Mutating a nanobody against ribose-5-phosphate isomerase

The target is ribose-5-phosphate isomerase from the Patescibacteria group: MKIYLASDHGGYYLKEEIKNHLKNQGHDVSDFGNTIFDPNDDYTSFVLPLAQKVAKDKRTLGVIFGRSGNGEVIAANKVKDIRAALCLSEKMARRAREHNNANILSLGAEYISPTSAKKIVTAFLKTSFSSAIRHKRRVKAISAYESSHS

The starting nanobody, numbered sequentially along its chain, is: EVQLVESGGGLVEAGGSLRLSCVASGLTDDILVMAWFRQVPGQEREFVSHIYWVVGNTYYADSVKGRFTISRDNAKNAMYLQMNELKPDDTAVYYCAAKIPGGGGSYKAGYYDFWGQGTQVTVSS

Predicted structure:
């Protein structure tokens, strides 16, 4: 499992802490930037290439970081086959995986501590999509809409 | 590995124009940003312009703003620098640079992971 990370300046320090945490646990991690703190950077410069990479390889997941996390999740969701979820808790992350087959997790540094973020990321990475018929149907409907309106 | 090859340099009179090209090859799927730098002998490489590869947003050094235009063609893995209203002070070796995931901690030359060999631009008065 390859894990891609991205942030603007608002999520930079949280991303760096989670990157080190995941590497220490033996995960294969690639940082899409920014790799420096730049108060003038734009999250779209990093999130969109990450989302494109995740969309092309089903064995990958993404974690994106921002101040609130809203801009990042909105931008990521513009990429076909991406299901990005903003999560504030372990339960939200499990649900995003179980019910929505989310492939990108968005975290807002304004709302969560690094300790909480580690738990949320762990829950996201370890949880599988439920095979329940209602969840498959709803995810399929999103995919069908994307295909018919591309 | 990403390989970068610049072209389009040459001799031009002041007020003239040149268009530089940089073609990327190899493992190019991960390019995040490409940039132009220039260097006069005895000086450090000077930032000229960069373009974020996917989104296309650009930034220019003050000394070239309004005269130079950076662009890219993702399908050809190529970046261009249209240089108009050239001045003798623009005389330098121009380098193409690329950034991939991971890597450096400063926007200076050390930020970029791969470099071309450079192309000479000479502006005569």
């Amino acid at each position: 499992m390859k894990i891609y990370l991205a942030s603007d300046h608002g999520g930079y320090y949280l991303k760096e802490e989670i990157k080190n945490h995941l590497k220490n646990q033996g995960h294969d991690v690639s940082d899409f930037g920014n790799t420096i703190f730049d108060p003038n950077d734009d999250y779209t410069s990093f999130v969109l290439p990450l989302a494109q990479k995740v969309a092309k390889d089903k064995r990958t997941l993404g974690v994106i970081f921002g101040r609130s996390g809203n801009g990042e999740v909105i931008a990521a969701n513009k990429v076909k086959d991406i299901r990005a979820a903003l999560c504030l808790s372990e339960k939200m992350a499990r649900r995003a995986r179980e019910h929505n087959n989310a492939n990108i997790l968005s975290l807002g540094a304004e709302y969560i501590s690094p300790t909480s973020a580690k738990k949320i990321v762990t829950a996201f990475l370890k949880t599988s999509f439920s095979s329940a018929i209602r969840h498959k149907r709803r995810v399929k409907a999103i995919s069908a809409y994307e295909s018919s309106h591309s | 590995e990403v390989q970068l090859v610049e072209s389009g340099g040459g001799l031009v009179e002041a007020g003239g124009s040149l268009r530089l090209s940089c073609v990327a090859s190899g493992l190019t799927d991960d390019i995040l940003v490409m940039a132009w730098f220039r260097q006069v002998p005895g000086q450090e490489r000077e930032f000229v312009s960069h373009i974020y590869w996917v989104v296309g947003n650009t930034y220019y050094a003050d000394s070239v703003k309004g005269r130079f235009t950076i662009s890219r063609d993702n399908a050809k893995n190529a970046m261009y620098l249209q240089m108009n209203e050239l001045k003798p002070d623009d005389t330098a070796v121009y380098y193409c640079a690329a950034k991939i995931p991971g890597g450096g901690g400063s926007y200076k030359a050390g930020y970029y992971d791969f470099w071309g060999q450079g192309t000479q631009v000479t502006v005569s008065s």

All structures and binding effects here are predicted, and none come from measurements.

How does binding shift, if at all, when the nanobody takes on D30E, G102P, Y107F and Y111A? Sharply downward in the prediction, with no reliable pose. D30 in CDR1 forms a salt bridge with the target's K53, while in CDR3, G102 hydrogen-bonds backbone to backbone with the target's D31. Both tyrosines hydrogen-bond to the target's N34 and rest against I36, and Y107 also bonds to D38. Losing both hydroxyls while stiffening the backbone may be too much at once, so the starting design stays.

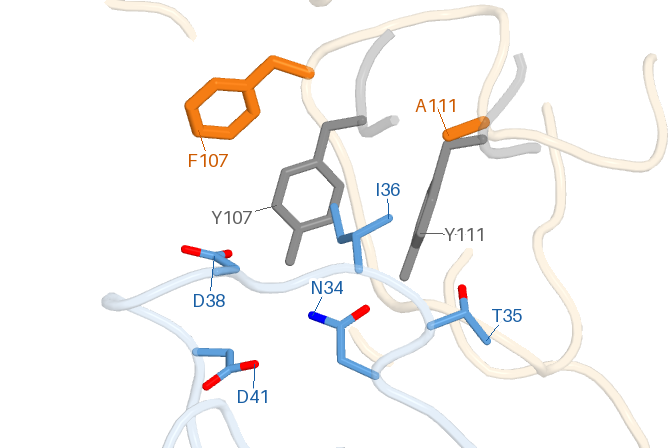
Y107F and Y111A on the earlier pose near the target's N34, I36 and D38, with old side chains gray, new ones orange and target residues blue. In every panel, a dashed line is a polar contact in that particular model; only those that persist from model to model count as bonds in the text.

Are P101F and S106L, both in CDR3, harmful or helpful? Very harmful, the prediction suggests, and the pair is dropped. P101 sits against the target's F32, while S106 only grazes I36. Larger hydrophobic side chains might add packing, but no convincing complex forms, perhaps because the loop needs proline's shape.

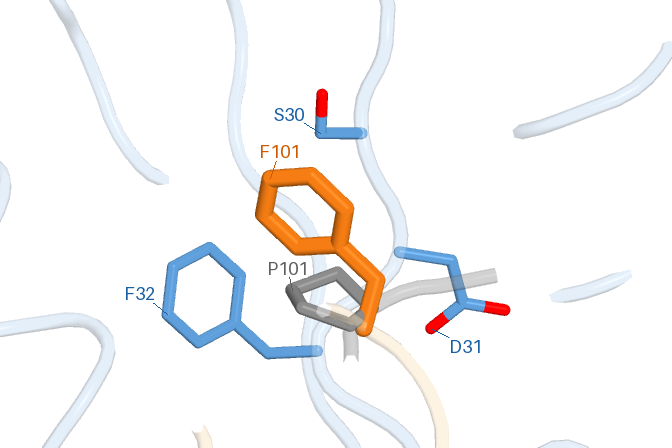
P101F beside the target's S30, D31 and F32.

Do P101N and Y107D strengthen, weaken or preserve binding? They weaken it greatly, by this estimate, and are discarded. With no dependable pose, the cause is an inference: both trade a packing ring for a small polar group, and the new aspartate could repel the target's D38.

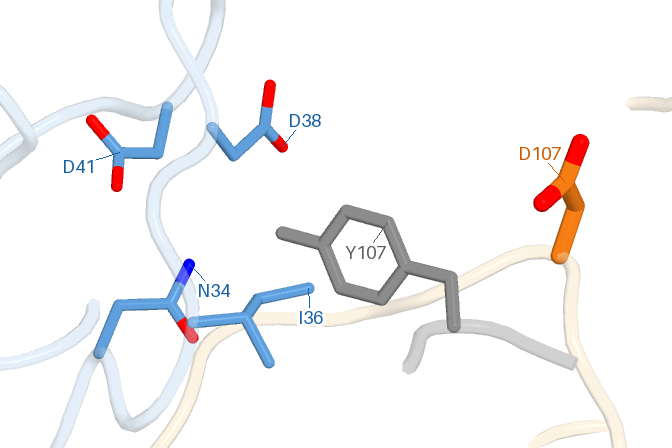
Y107D on the earlier pose, near the target's N34, I36 and D38.

Would V54A, N57D, G102L and G103L tighten the nanobody's grip? No, the predicted grip is far weaker, and the starting design stands. In CDR2, V54 packs against P49 on a target helix, and N57 hydrogen-bonds to the target's S45. Alanine offers less packing surface, and two leucines may crowd CDR3 near the target's D31 and T35, but no pose is clear enough to tell.

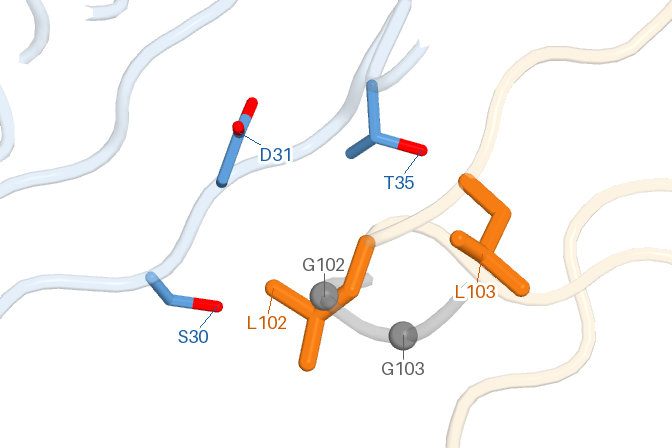
G102L and G103L near the target's S30, D31 and T35.

Where does the combination of L32F, V54S, G103S and S106Y belong: stronger binder, weaker binder or no change? Much weaker binder, as modelled, so it is set aside. The nanobody's L32 in CDR1 nestles against the target's F32 and P49, the same proline that V54 covers. A bulkier ring and a polar serine could spoil that hydrophobic patch, though the variant's placement is uncertain.

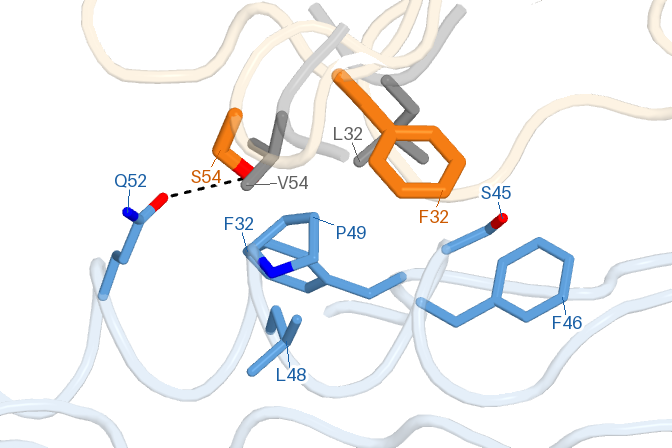
L32F and V54S around the target's F32, F46 and P49.

Is the set D29N, D30G, G103A and Y107L affinity-enhancing, affinity-reducing or affinity-neutral? Strongly affinity-reducing in the prediction, with no credible pose, and it is not kept. The nanobody loses both acidic residues near the target's K53, including the salt bridge partner D30. Leucine also cannot make Y107's side-chain hydrogen bonds, so either region could be responsible.

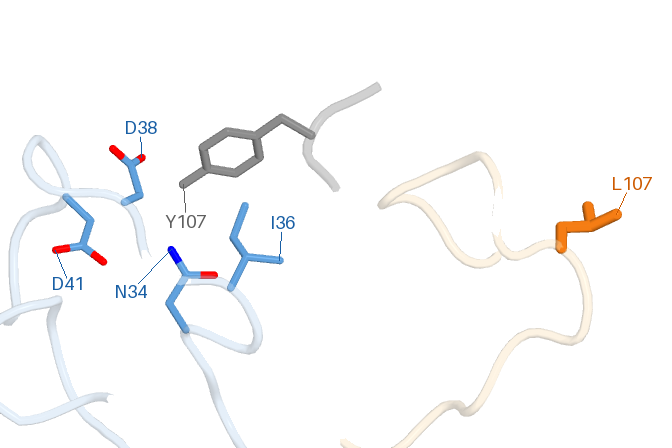
Y107L on the earlier pose, beside the target's N34, I36 and D38.

Which way does binding move with N57T, I100R, Y107T and K108D? Far downward, as computed, leaving the starting design in place. Shorter threonines may miss the target's S45, N34 and D38. I100 and K108 in CDR3 have no stable target contacts, so their charge changes might act through the loop's shape. No trustworthy pose settles it.

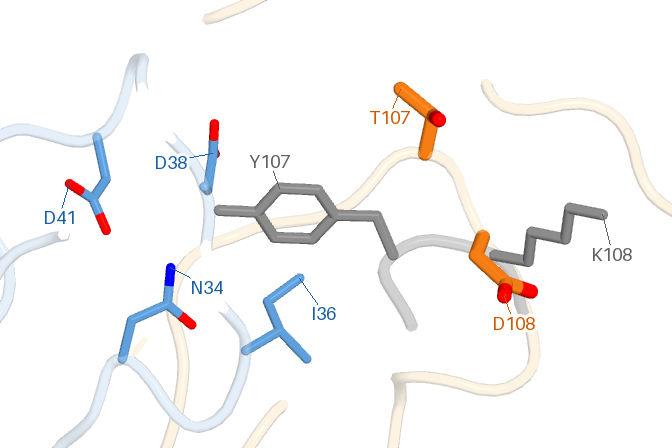
Y107T and K108D on the earlier pose, near the target's N34, I36 and D38.

Do D29S, G102S, G105T and Y107P help or harm? They help, according to the prediction, and this becomes the best design so far. S102 keeps the backbone bond to the target's D31, and S29 still skims K53. Yet P107 gives up the tyrosine's hydrogen bonds and packing and merely brushes the target's T35, T105 has no lasting contact, and N57 loses its bond to the target's S45.

Those losses do not explain a gain. Replacing two glycines and adding a proline may steady CDR3, but no single mutation can take the credit.

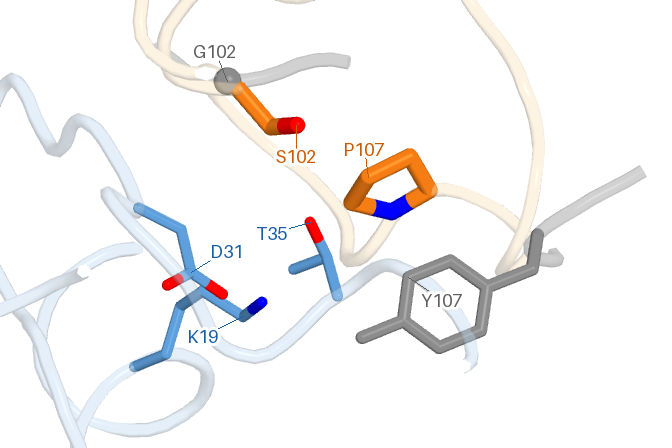
Y107P and G102S near the target's K19, D31 and T35, with the old nanobody laid onto the new pose.

What is the best estimate for S102H with T105E: stronger, weaker or preserved binding? Weaker, by this estimate, so the round 8 design stays. H102 retains the backbone bond to the target's D31, E105 just reaches K23, and N57 regains its bond to S45. However, the nanobody's V33 and Y112 come away from the target's I36, and Y52 stops packing against D38. That lost packing may outweigh the recovered bond.

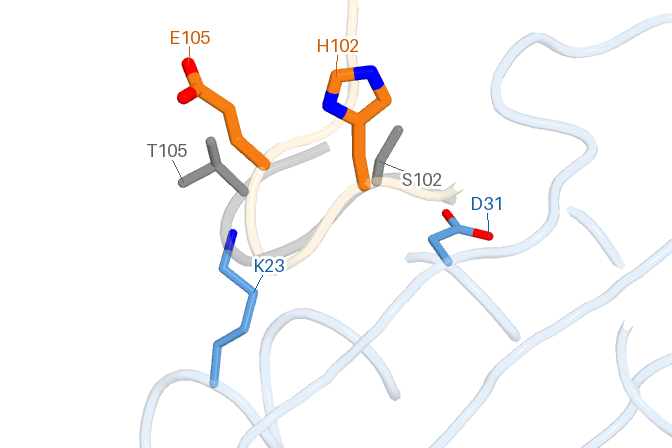
S102H and T105E beside the target's D31 and K23.

Would V54W and S106K strengthen the hold on the target? No, the modelled hold is far weaker, and both are dropped. S106 has no regular target contact by now, whereas V54 still lies against the target's P49. Tryptophan may be too large for that spot, though no firm pose confirms a clash and the lysine could contribute.

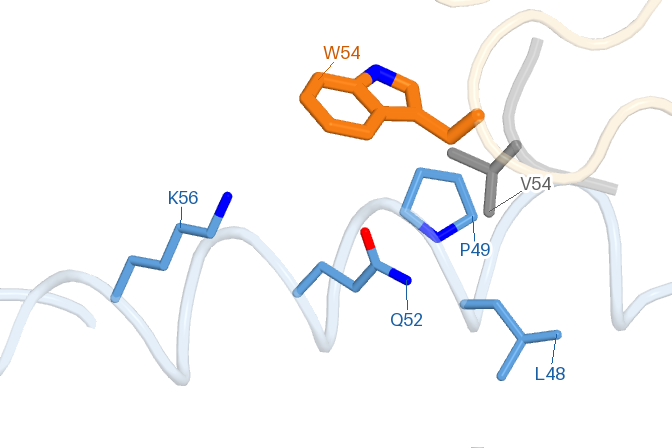
V54W near the target's L48, P49 and Q52.

Do V54I, P101Y, T105Y and P107Y make a stronger binder, a weaker one or no change? A much weaker one in the prediction, so none is carried forward. The mutations alter the packing against the target's P49 and F32, and three tyrosines add considerable bulk to CDR3. Even with the original residue restored at 107, the complex cannot be placed reliably.

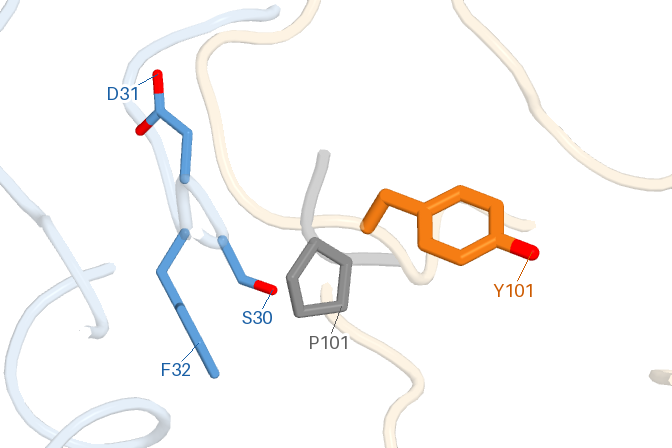
P101Y on the earlier pose, beside the target's S30, D31 and F32.

Do V55A and T105Y enhance affinity, reduce it or leave it alone? They greatly reduce predicted affinity, and the round 8 design remains. V55 in CDR2 leans on the target's helical T44 and S45, and alanine would cover less of them. T105 has no settled contact to lose, but tyrosine could disturb its loop. Without a clear pose, both explanations stay open.

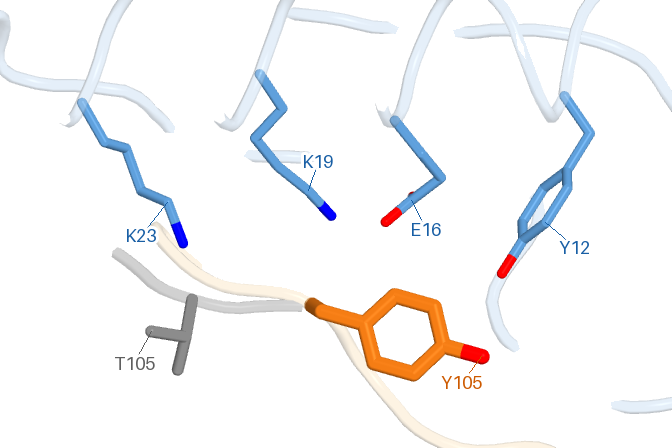
T105Y on the earlier pose, near the target's Y12, E16, K19 and K23.

How does binding respond to S29D, V33I, Y52F and G104E? It shifts upward in the prediction, making this the best design so far. F52 in CDR2 keeps the tyrosine's packing against the target's S45 and F46 but, lacking a hydroxyl, loses its hydrogen bond to D38. The other three new residues make no consistent contact, giving up packing on the target's I36 and some glancing touches.

The pose also moves. The nanobody's H50 and Y59 leave the target's D38, while K99 gains packing and a hydrogen bond with the target's T35, and Y111 bonds to N34. This repositioning may be the benefit, though its trigger is not isolated.

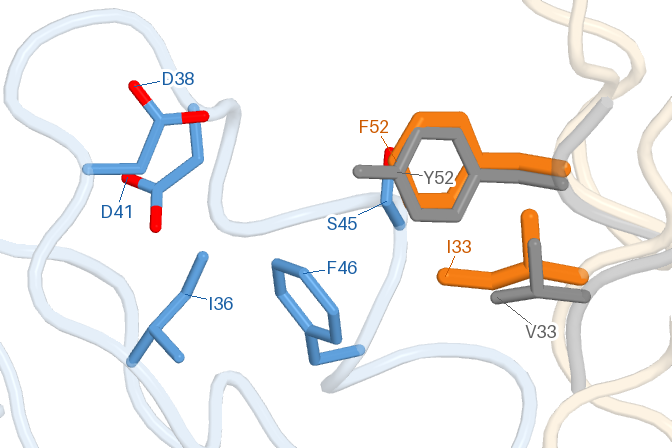
Y52F and V33I near the target's I36, D38, S45 and F46.

Is adding Y59H and E104L harmful or helpful? Helpful, the prediction says, and both are kept. Position 59 in CDR2 has no persistent target contact before or after, and L104 in CDR3 only brushes the target's S30. Removing a negative charge near the target's D31 might help, but the contacts explain little.

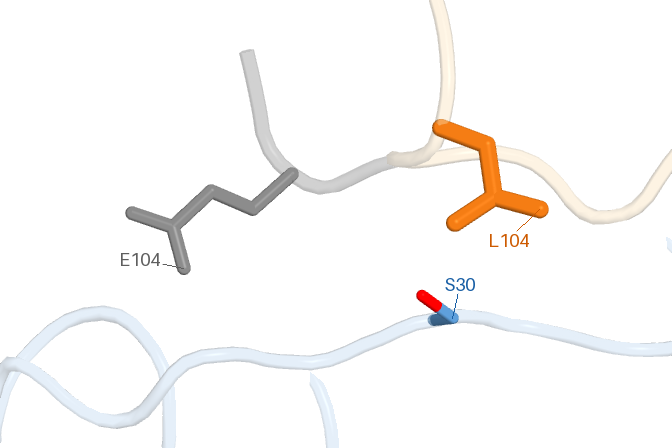
E104L beside the target's S30, with the old nanobody laid onto the new pose.

Would D29L, V54A, K99R and Y111G strengthen, weaken or preserve binding? Weaken it severely, by this estimate, so the round 14 design stays. Glycine removes the side chain that bonds to the target's N34 and packs against I36. Alanine trims the contact with P49, and arginine may not reproduce K99's bond to T35. No believable pose emerges to separate these effects.

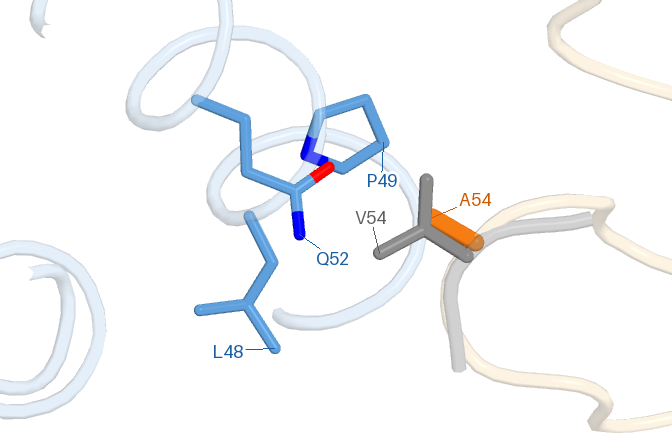
V54A near the target's L48, P49 and Q52.

Would F52Y, V54R, P101R and S102K improve the grip? No, the computed grip is far weaker, with no secure pose, and the set is rejected. Long, charged arginines replace compact residues against the target's P49 and F32, which probably suits neither hydrophobic contact. Lysine also adds bulk where the backbone meets the target's D31, and the restored hydroxyl at 52 cannot be judged separately.

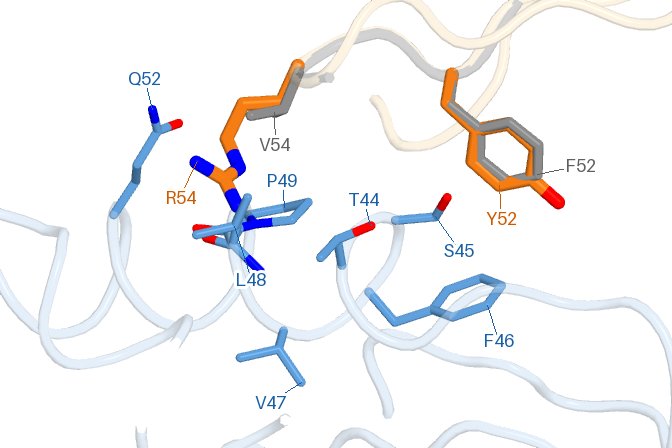
F52Y and V54R on the earlier pose, near the target's S45, F46 and P49.

The best design overall comes from round 14. It is predicted to bind far better than the start, with a moderately confident interface, and carries V33I, Y52F, Y59H, G102S, G104L, G105T and Y107P: EVQLVESGGGLVEAGGSLRLSCVASGLTDDILIMAWFRQVPGQEREFVSHIFWVVGNTHYADSVKGRFTISRDNAKNAMYLQMNELKPDDTAVYYCAAKIPSGLTSPKAGYYDFWGQGTQVTVSS

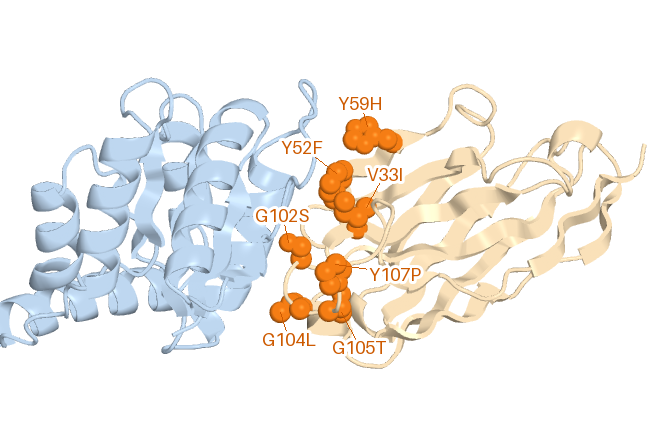
The final complex, with the target pale blue, the nanobody pale orange and side chains that differ from the start as orange spheres.

For this target, the predictions favor compact hydrophobic side chains around its F32 and P49, supplied by the nanobody's L32, V54 and P101. Along the helix, they favor an aromatic ring at nanobody position 52 against S45 and F46, and valine at 55 against T44, S45 and L48. The polar anchors are the nanobody's acidic D30 for the target's K53, K99 for T35, and Y111 for N34, with its ring on I36. Position 102 meets the target's D31 through its backbone, and a small serine serves there. Contacts with the target's D38 appear dispensable.

The predictions disfavor replacing V54 or P101, and every variant with a large side chain at 102 or 105 also fares worse. Because mutations always come in groups, these are patterns across variants, and none is proven for a single residue.